# Designing a minibinder for a RelE-like nuclease domain

The target is a bacterial Phage-Barnase-EndoU-ColicinE5/D-RelE like nuclease 3 domain-containing protein.

Target sequence: MDKLILVACLPEHIAVFLGLETDRRVRIYRSKGLLAHLLKRKHFIAVKYFDFISDIIREPDYAGIGENEIELVKCYKDNIFLCIKFDISKRKYYISTIFDIKQSKIESYCKSGRLTKLTK

Starting binder sequence: NRVIRRAVRRLVRHIKRIKPPLAEKKAQIFRAKHSASQAENRLDGVSPEAARVAKELRRLVMRAVERIRKARSAREIRRVLQRLVREIRRFLN

This is the structural model for those sequences.
């Protein structure tokens, strides 16, 4: 069975922003194979930011929440979308994918309410 | 027994905080599942009774999640969450 690697905890202010209980820290994991997955999916721009995934979780610029996932965006020179899946059966949060997105897509997601810009 | 009551009270509090506009249905589902997971974590390894309660709490929340998925209005979602709160409170007897 693949062992998960702890990447970071979701910051309390982001959890509060998303309406999540904060009594226990939300630990965000990744598989050992995440980098190989990104390469297989040809997410080459996102691969350049792989060493920064903990920083993306700690200080995102946009956040959103769907039925089974938390979505974070960090804007460097490239805009990096990081998706966190919630596995309710194992009670674990893990990074499922990372890819770059265009600024126009971020704006579209904000208009629809899928993402919201975090105030710093 | 005190650990169980604390976990149940916290779950009730967090479920009651879920606000049900239809446009946020997916977020409400996530929040409910997250809160159930936190309650289960509080009961993990405590006792056989706590494990039975944790299993039942997850079952009740997941049944409510299915009802929310089918809901066609914010009013329906509110009723589902109110029902869930009543069902969960039964463990506080």
């Amino acid at each position: 069975m693949d062992k998960l690697i702890l990447v970071a905890c979701l910051p309390e202010h982001i959890a509060v922003f998303l309406g999540l209980e904060t009594d226990r820290r939300v630990r965000i994991y990744r598989s050992k194979g995440l980098l190989a997955h990104l390469l297989k999916r040809k997410h080459f721009i996102a691969v350049k930011y792989f060493d920064f995934i903990s920083d993306i979780i700690r200080e995102p610029d946009y956040a959103g929440i769907g039925e089974n996932e938390i979505e974070l965006v960090k804007c460097y020179k490239d805009n990096i979308f990081l998706c966190i899946k919630f596995d309710i059966s194992k009670r674990k949060y893990y990074i499922s994918t990372i890819f770059d997105i265009k600024q126009s897509k971020i704006e579209s997601y904000c208009k629809s309410g899928r993402l919201t810009k975090l105030t710093k | 027994n005190r650990v169980i009551r604390r976990a149940v009270r916290r779950l009730v509090r967090h479920i009651k905080r879920i606000k049900p506009p239809l446009a946020e249905k997916k977020a409400q589902i996530f929040r409910a599942k997250h809160s159930a997971s936190q309650a289960e974590n509080r009961l993990d390894g405590v006792s056989p009774e706590a494990a039975r309660v944790a299993k039942e709490l997850r079952r009740l929340v997941m049944r409510a999640v299915e009802r929310i998925r089918k809901a066609r209005s914010a009013r329906e979602i509110r009723r589902v969450l109110q029902r869930l709160v009543r069902e969960i409170r039964r463990f506080l007897n």

All structures and binding outcomes here are computed predictions, with no laboratory measurements behind them.

## Helix 1 and the target's acidic loop

Problem. H14N replaces the binder's His14, which hydrogen-bonds to and packs against target Glu21. Is this variant predicted to be a poorer binder than the reference (the best design so far, initially the starting one)?

Solution. Yes, a much poorer one. Asn14 only grazes Glu21, probably because it is too short to take over the histidine's role. Binder Arg17 gains a salt bridge to Glu21, but binder Arg31, Lys33 and His34 each lose a contact.

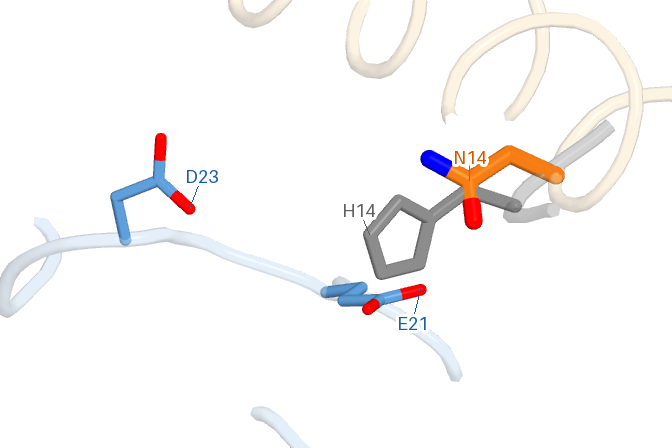
H14N near target Glu21 and Asp23, with the old side chain gray, the new one orange and target residues blue. Throughout, dashed lines are the polar contacts of just the one model drawn; the text counts only contacts that most of the models share.

## The face of helix 2

Problem. R31H, E40D and N41Q come together. Binder Arg31 hydrogen-bonds to the backbone of target Leu18 and rests on Gly19, while binder Glu40 and Asn41 meet target Arg91 through a salt bridge and a hydrogen bond, respectively. How would these mutations change the modelled interaction?

Solution. They would weaken it greatly, leaving no reliable docked arrangement. Each alters the reach of a polar side chain, but their effects cannot be separated.

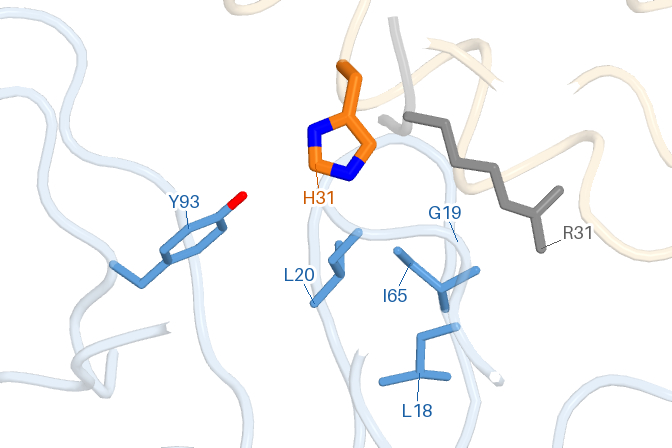
R31H near target Leu18, Gly19 and Leu20.

Problem. The next variant combines R10K, A27T and R31K. Binder Arg10 forms a salt bridge with target Asp23, binder Ala27 brushes target Ile65 and Gly66, and binder Arg31 meets target Leu18 and Gly19. Is predicted binding diminished?

Solution. Yes, sharply, and the binder's placement becomes uncertain. Lysine keeps arginine's charge without its broad hydrogen-bonding group, and threonine adds bulk. Any of the three mutations could be responsible.

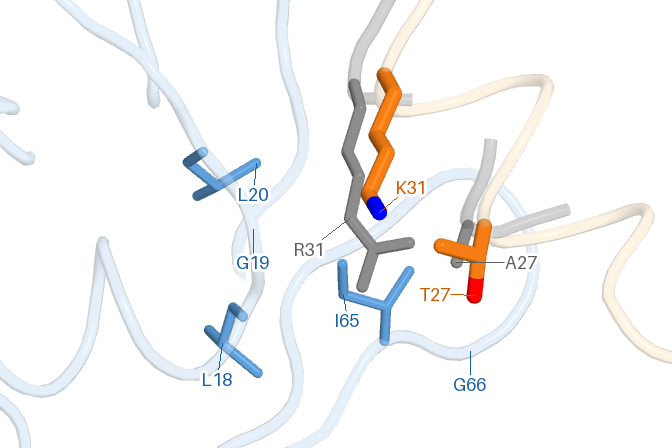
R31K and A27T near target Leu18, Gly19, Ile65 and Gly66.

Problem. Binder Lys33 hydrogen-bonds to target Asn68 and the Glu67 backbone, and lies against target Phe86 and Ile88. Is the modelled interaction likely to be reinforced by K33Q?

Solution. No, it is likely to be badly undermined, and no convincing complex emerges. Glutamine can hydrogen-bond, but it is shorter and uncharged, so it may fail to span both the hydrophobic and the polar partners.

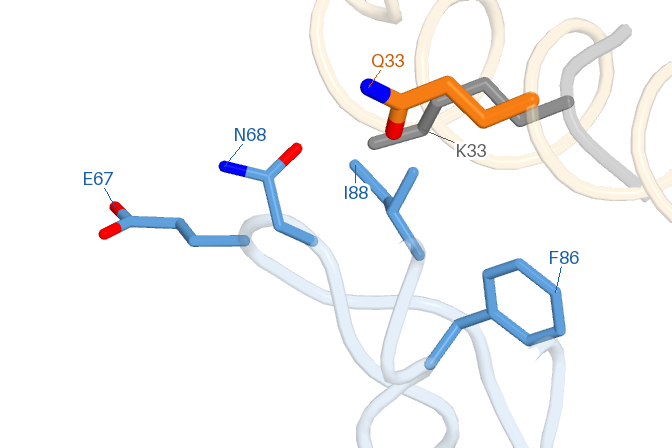
K33Q among target Glu67, Asn68, Phe86 and Ile88.

Problem. K33F puts an aromatic ring in place of that same binder lysine, beside target Phe86 and Ile88. True or false: it would boost predicted affinity.

Solution. False; predicted affinity falls steeply, and the binding mode is unresolved. The ring might suit those greasy neighbours, but it is bulky and cannot supply the hydrogen bonds to target Glu67 and Asn68.

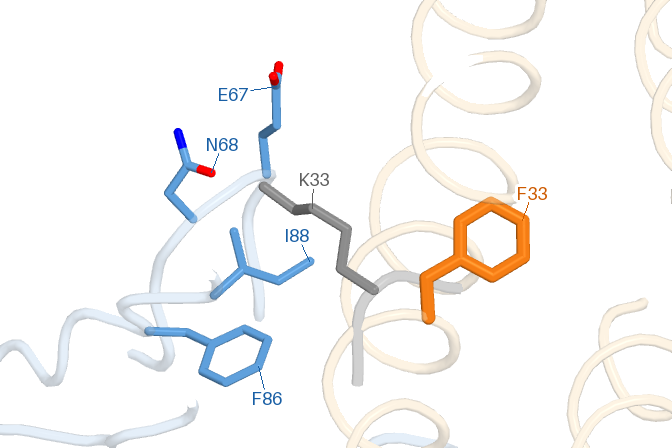
K33F, laid onto the reference's pose, with target Glu67, Asn68, Phe86 and Ile88.

Problem. A27V enlarges binder Ala27, which only skims target Ile65 and Gly66. Is this variant expected to be a poorer binder than the reference?

Solution. Yes, a poorer one, although Val27 now packs against target Ile65. Elsewhere, binder His34, Gln38 and Arg42 lose contacts with target Glu21, binder Arg17 gains one, and Gln38 picks up target Thr22. These exchanges do not clearly explain the decline.

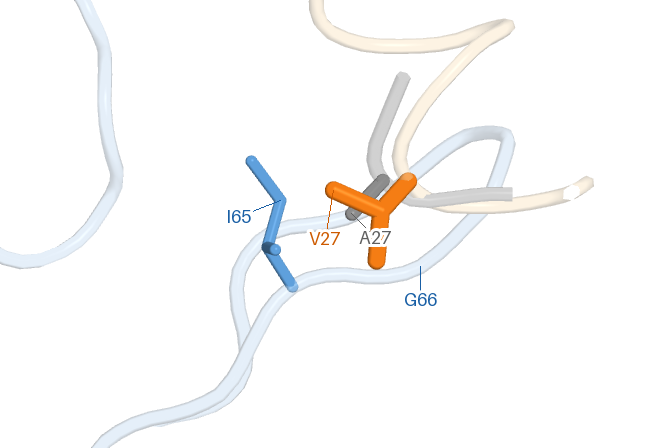
A27V beside target Ile65 and Gly66.

## Around target Glu67 and Phe86

Problem. Binder Arg69, on helix 3, forms a salt bridge with target Glu67. How would R69H change the predicted interaction?

Solution. It would weaken it severely, with no dependable fit to the target. Histidine is shorter and mostly neutral, so it probably cannot sustain the bridge.

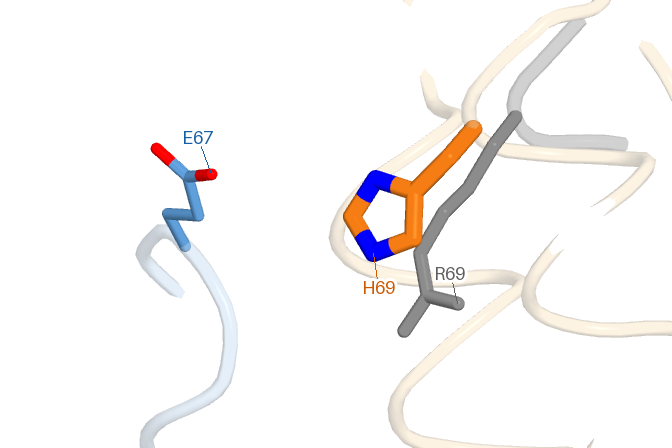
R69H near target Glu67.

Problem. Back on helix 2, binder His34 packs against target Leu20 and Glu21, and hydrogen-bonds to the Glu21 backbone and to target Tyr93. Is predicted binding diminished in the H34V variant?

Solution. Yes, greatly diminished, and the docking is left in doubt. Valine's side chain can make neither hydrogen bond, and its branched shape is probably a poor substitute for the flat ring.

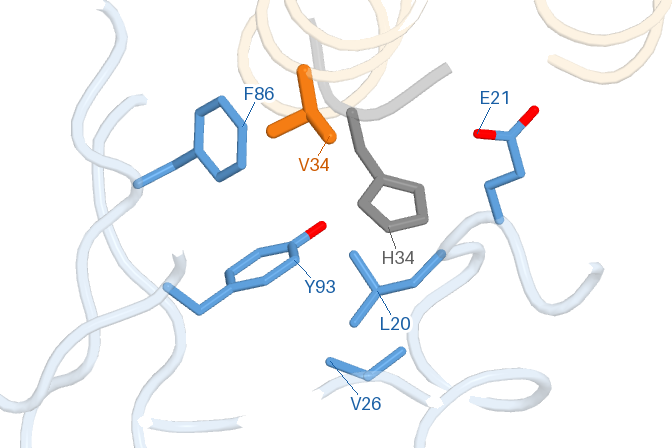
H34V among target Leu20, Glu21, Val26, Phe86 and Tyr93.

Problem. Binder Ser37, also on helix 2, sits against target Phe86 and Arg91. Is the modelled interaction likely to be reinforced by S37D?

Solution. No, it is likely to be heavily undermined, and no trustworthy complex results. Aspartate could in principle pair with Arg91, but pressing a charge against Phe86 probably costs more in lost hydration than pairing would return.

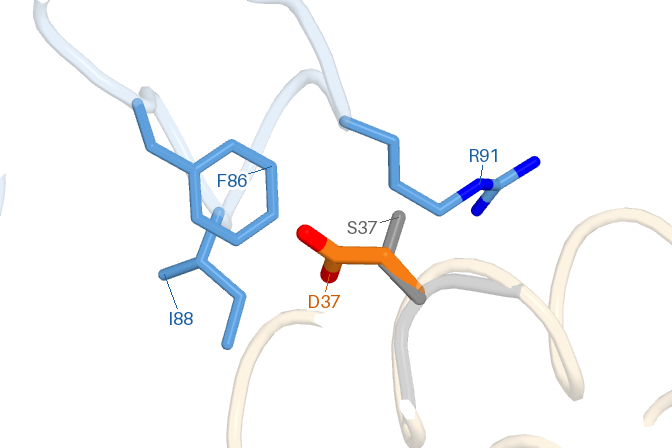
S37D, laid onto the reference's pose, with target Phe86, Ile88 and Arg91.

Problem. Binder Ile29, on the same helix, packs against target Glu67. True or false: I29K would boost predicted affinity.

Solution. False; predicted affinity drops a long way, and the binder has no well-defined position. Despite the complementary charge, a flexible lysine may lack the firm nonpolar surface that isoleucine offers Glu67.

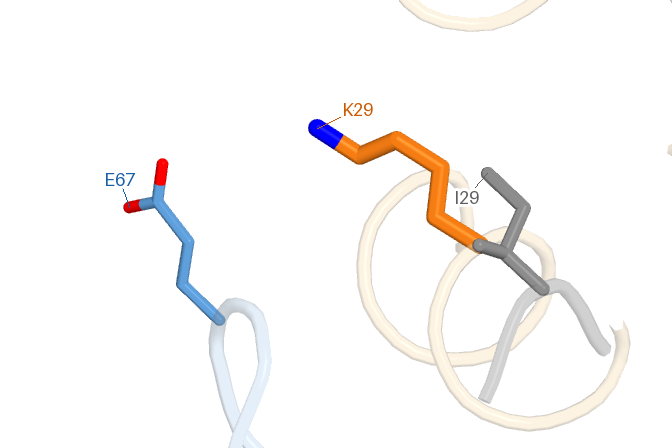
I29K beside target Glu67.

Problem. K33R keeps the charge of binder Lys33, which touches target Glu67, Asn68, Phe86 and Ile88. Is this variant predicted to be a poorer binder than the reference?

Solution. Yes, far poorer. Arg33 retains only the hydrogen bond to Asn68. Binder Phe30 also loses its packing with target Phe86, and binder Ser37 with target Arg91. Since glutamine, phenylalanine and arginine all fare badly, the site appears to need lysine's slender chain and compact charged tip together.

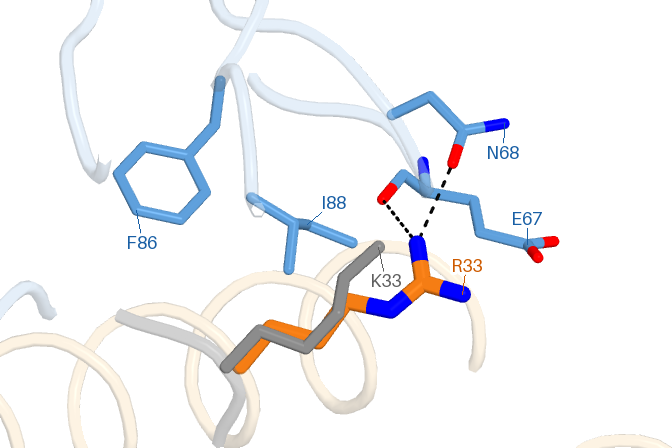
K33R among target Glu67, Asn68, Phe86 and Ile88.

## The polar rim and the hydrophobic patch

Problem. Binder Gln38, on helix 2, leans on target Glu21 and hydrogen-bonds to the backbone of target Arg24. How would Q38A change the predicted interaction?

Solution. It would weaken it. Ala38 hardly reaches Glu21 and loses the bond to Arg24, while binder His14 loses its hydrogen bond to Glu21. A polar side chain here probably helps hold this target loop against the binder.

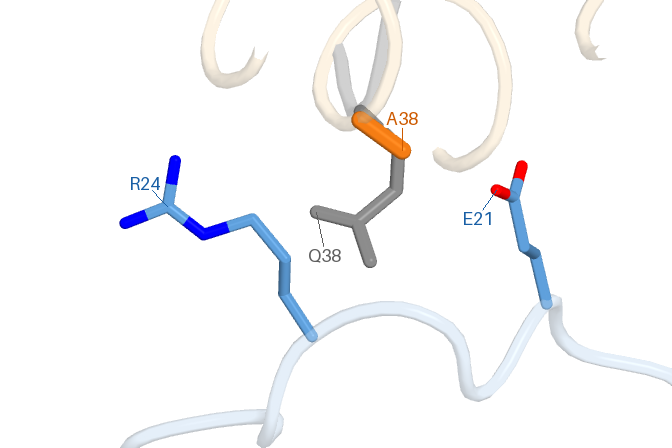
Q38A near target Glu21 and Arg24.

Problem. Binder Phe30, on helix 2, nestles among target Leu20, the stretch from Ile65 to Ile70, Phe86 and Tyr93. Is predicted binding diminished in the F30H variant?

Solution. Yes, drastically, with no credible bound arrangement. Histidine is aromatic too, but its smaller, polar ring probably fills this largely hydrophobic pocket poorly.

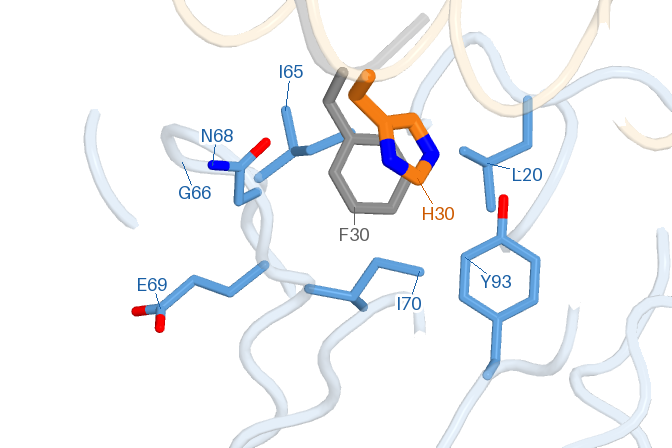
F30H among target Leu20, Ile65, Ile70 and Tyr93.

Problem. S37V returns to binder Ser37, which rests against target Phe86 and Arg91. Is the modelled interaction likely to be reinforced?

Solution. Yes, likely reinforced, and this variant becomes the reference. Val37 keeps both contacts and adds target Ile88. A small nonpolar group seems to suit this patch, consistent with aspartate's poor showing. The contacts around target Glu21 and Thr22 shift as they did with A27V, which fared worse, so that shift is unlikely to explain the gain.

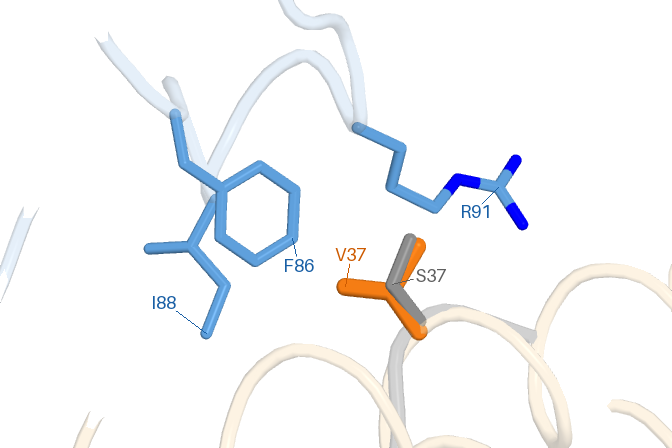
S37V against target Phe86, Ile88 and Arg91.

## Helix 2 and the helices that support it

Problem. E40D, R58Y and R69A are made on the Val37 reference. Binder Glu40 packs against target Arg91 and shares a backbone hydrogen bond with it. On helix 3, binder Arg58 lies against target Ile88 and hydrogen-bonds to its backbone, and binder Arg69 pairs with target Glu67. True or false: these mutations would boost predicted affinity.

Solution. False; predicted affinity falls markedly, and the complex is poorly defined. Losing the Glu67 salt bridge is a plausible contributor, given R69H, but this variant isolates no single cause.

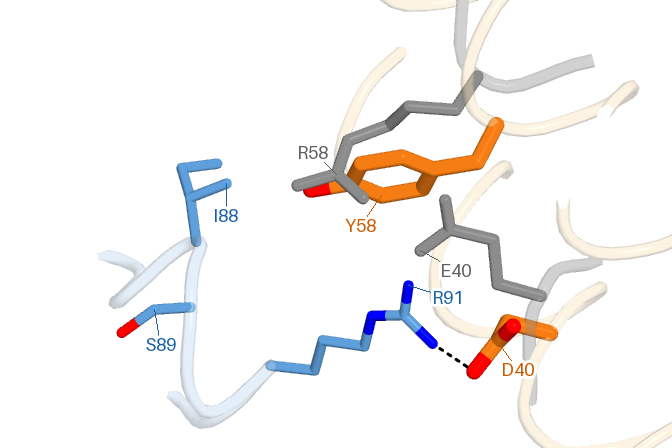
R58Y and E40D near target Ile88, Ser89 and Arg91.

Problem. A27G, F30I and R42A all fall on helix 2. Binder Ala27 grazes target Ile65, binder Phe30 fills the pocket, and binder Arg42 forms a salt bridge with target Asp23. Is this variant expected to be a poorer binder than the reference?

Solution. Yes, much poorer, and it cannot be placed reliably. Glycine may loosen the helix, isoleucine lacks the broad ring, and alanine removes a charge. All three could contribute.

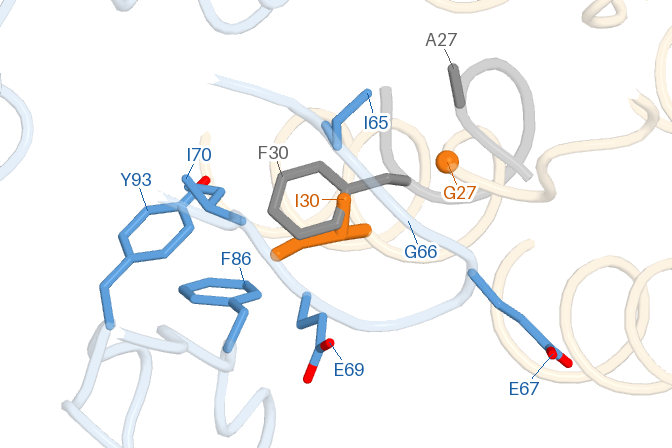
F30I and A27G near target Ile65, Gly66, Ile70, Phe86 and Tyr93.

Problem. Q38N is combined with I88L and L92V. In the reference, binder Gln38 hydrogen-bonds to and packs against target Thr22. The binder's own Ile88 and Leu92, on helix 4, make no lasting target contact. How would these mutations change the predicted interaction?

Solution. They would strengthen it, and all three carry into the new reference. Asn38 hydrogen-bonds to target Glu21 and packs against it and Arg24. Binder Arg42 regains its bridge to Glu21 as binder Arg17 loses its own, and Arg42 also meets target Arg24. Binder Arg13 replaces Arg10 in pairing with target Asp23.

The shorter amide may fit this loop more snugly while keeping the polarity alanine lacked. Binder Leu88 and Val92 stay off the interface but could affect helix packing, so the credit belongs to the set.

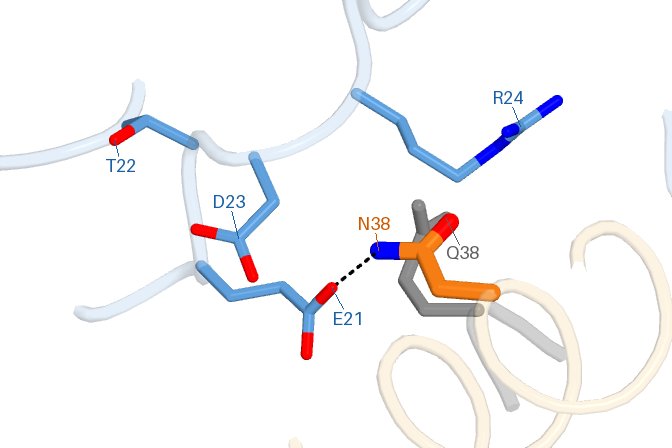
Q38N beside target Glu21, Thr22, Asp23 and Arg24.

Problem. Binder Lys26, on helix 2, lies along target Gly66 and Glu67. Is predicted binding diminished in the K26L variant?

Solution. Yes, strongly diminished, with no clear docking position. Leucine offers nonpolar surface but removes a positive charge near acidic Glu67. That may matter even though the lysine makes no modelled salt bridge.

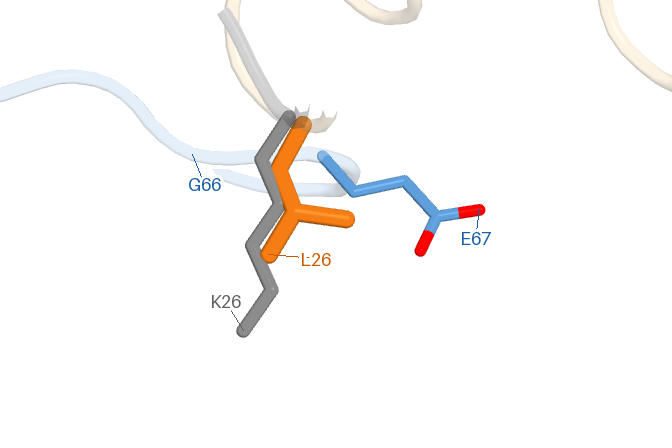
K26L beside target Gly66 and Glu67.

## What the target asks of a binder

The best design overall carries S37V, Q38N, I88L and L92V. It is predicted to bind better than the starting design, and its interface is modelled with confidence.

Final binder sequence: NRVIRRAVRRLVRHIKRIKPPLAEKKAQIFRAKHSAVNAENRLDGVSPEAARVAKELRRLVMRAVERIRKARSAREIRRVLQRLVRELRRFVN

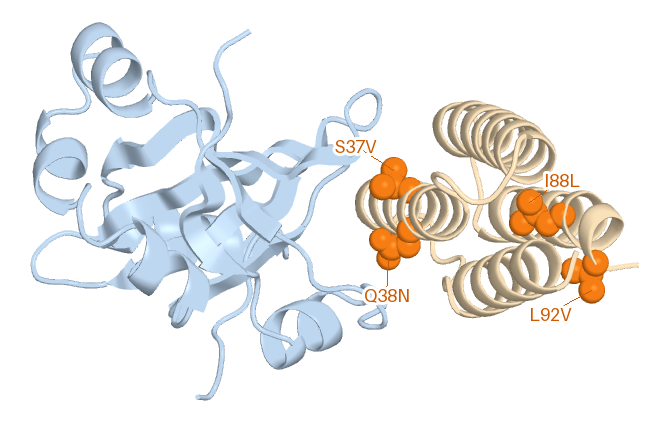
The final complex, with the target pale blue, the binder pale orange and side chains that differ from the start shown as orange spheres.

The predictions favor an interface carried by the binder's helix 2. Phe30 provides a large nonpolar ring for the pocket lined by target Leu20, Ile65, Ile70, Phe86 and Tyr93. Beside it, binder position 37 favors a small hydrophobic side chain against target Phe86 and Ile88. Binder Lys33 and His34 each combine packing with hydrogen bonds, and no replacement tried matches them.

Around this core, the predictions favor polar and positive groups with the right reach. Binder His14 and an amide at position 38 engage target Glu21, while binder Lys26 and Arg69 flank target Glu67, with binder Ile29 packed alongside. The best design also keeps Arg31, Glu40, Asn41, Arg42 and Arg58, though these were changed only in combinations, so their individual worth is unknown.

The predictions argue against a polar ring at binder position 30, an acid at 37, extra bulk at 27, and stripping the hydrogen-bonding groups from 34 or 38. They also caution against choosing by charge alone: lysine at 29 and arginine at 33 both look suited to this acidic surface, yet both are predicted to bind far worse.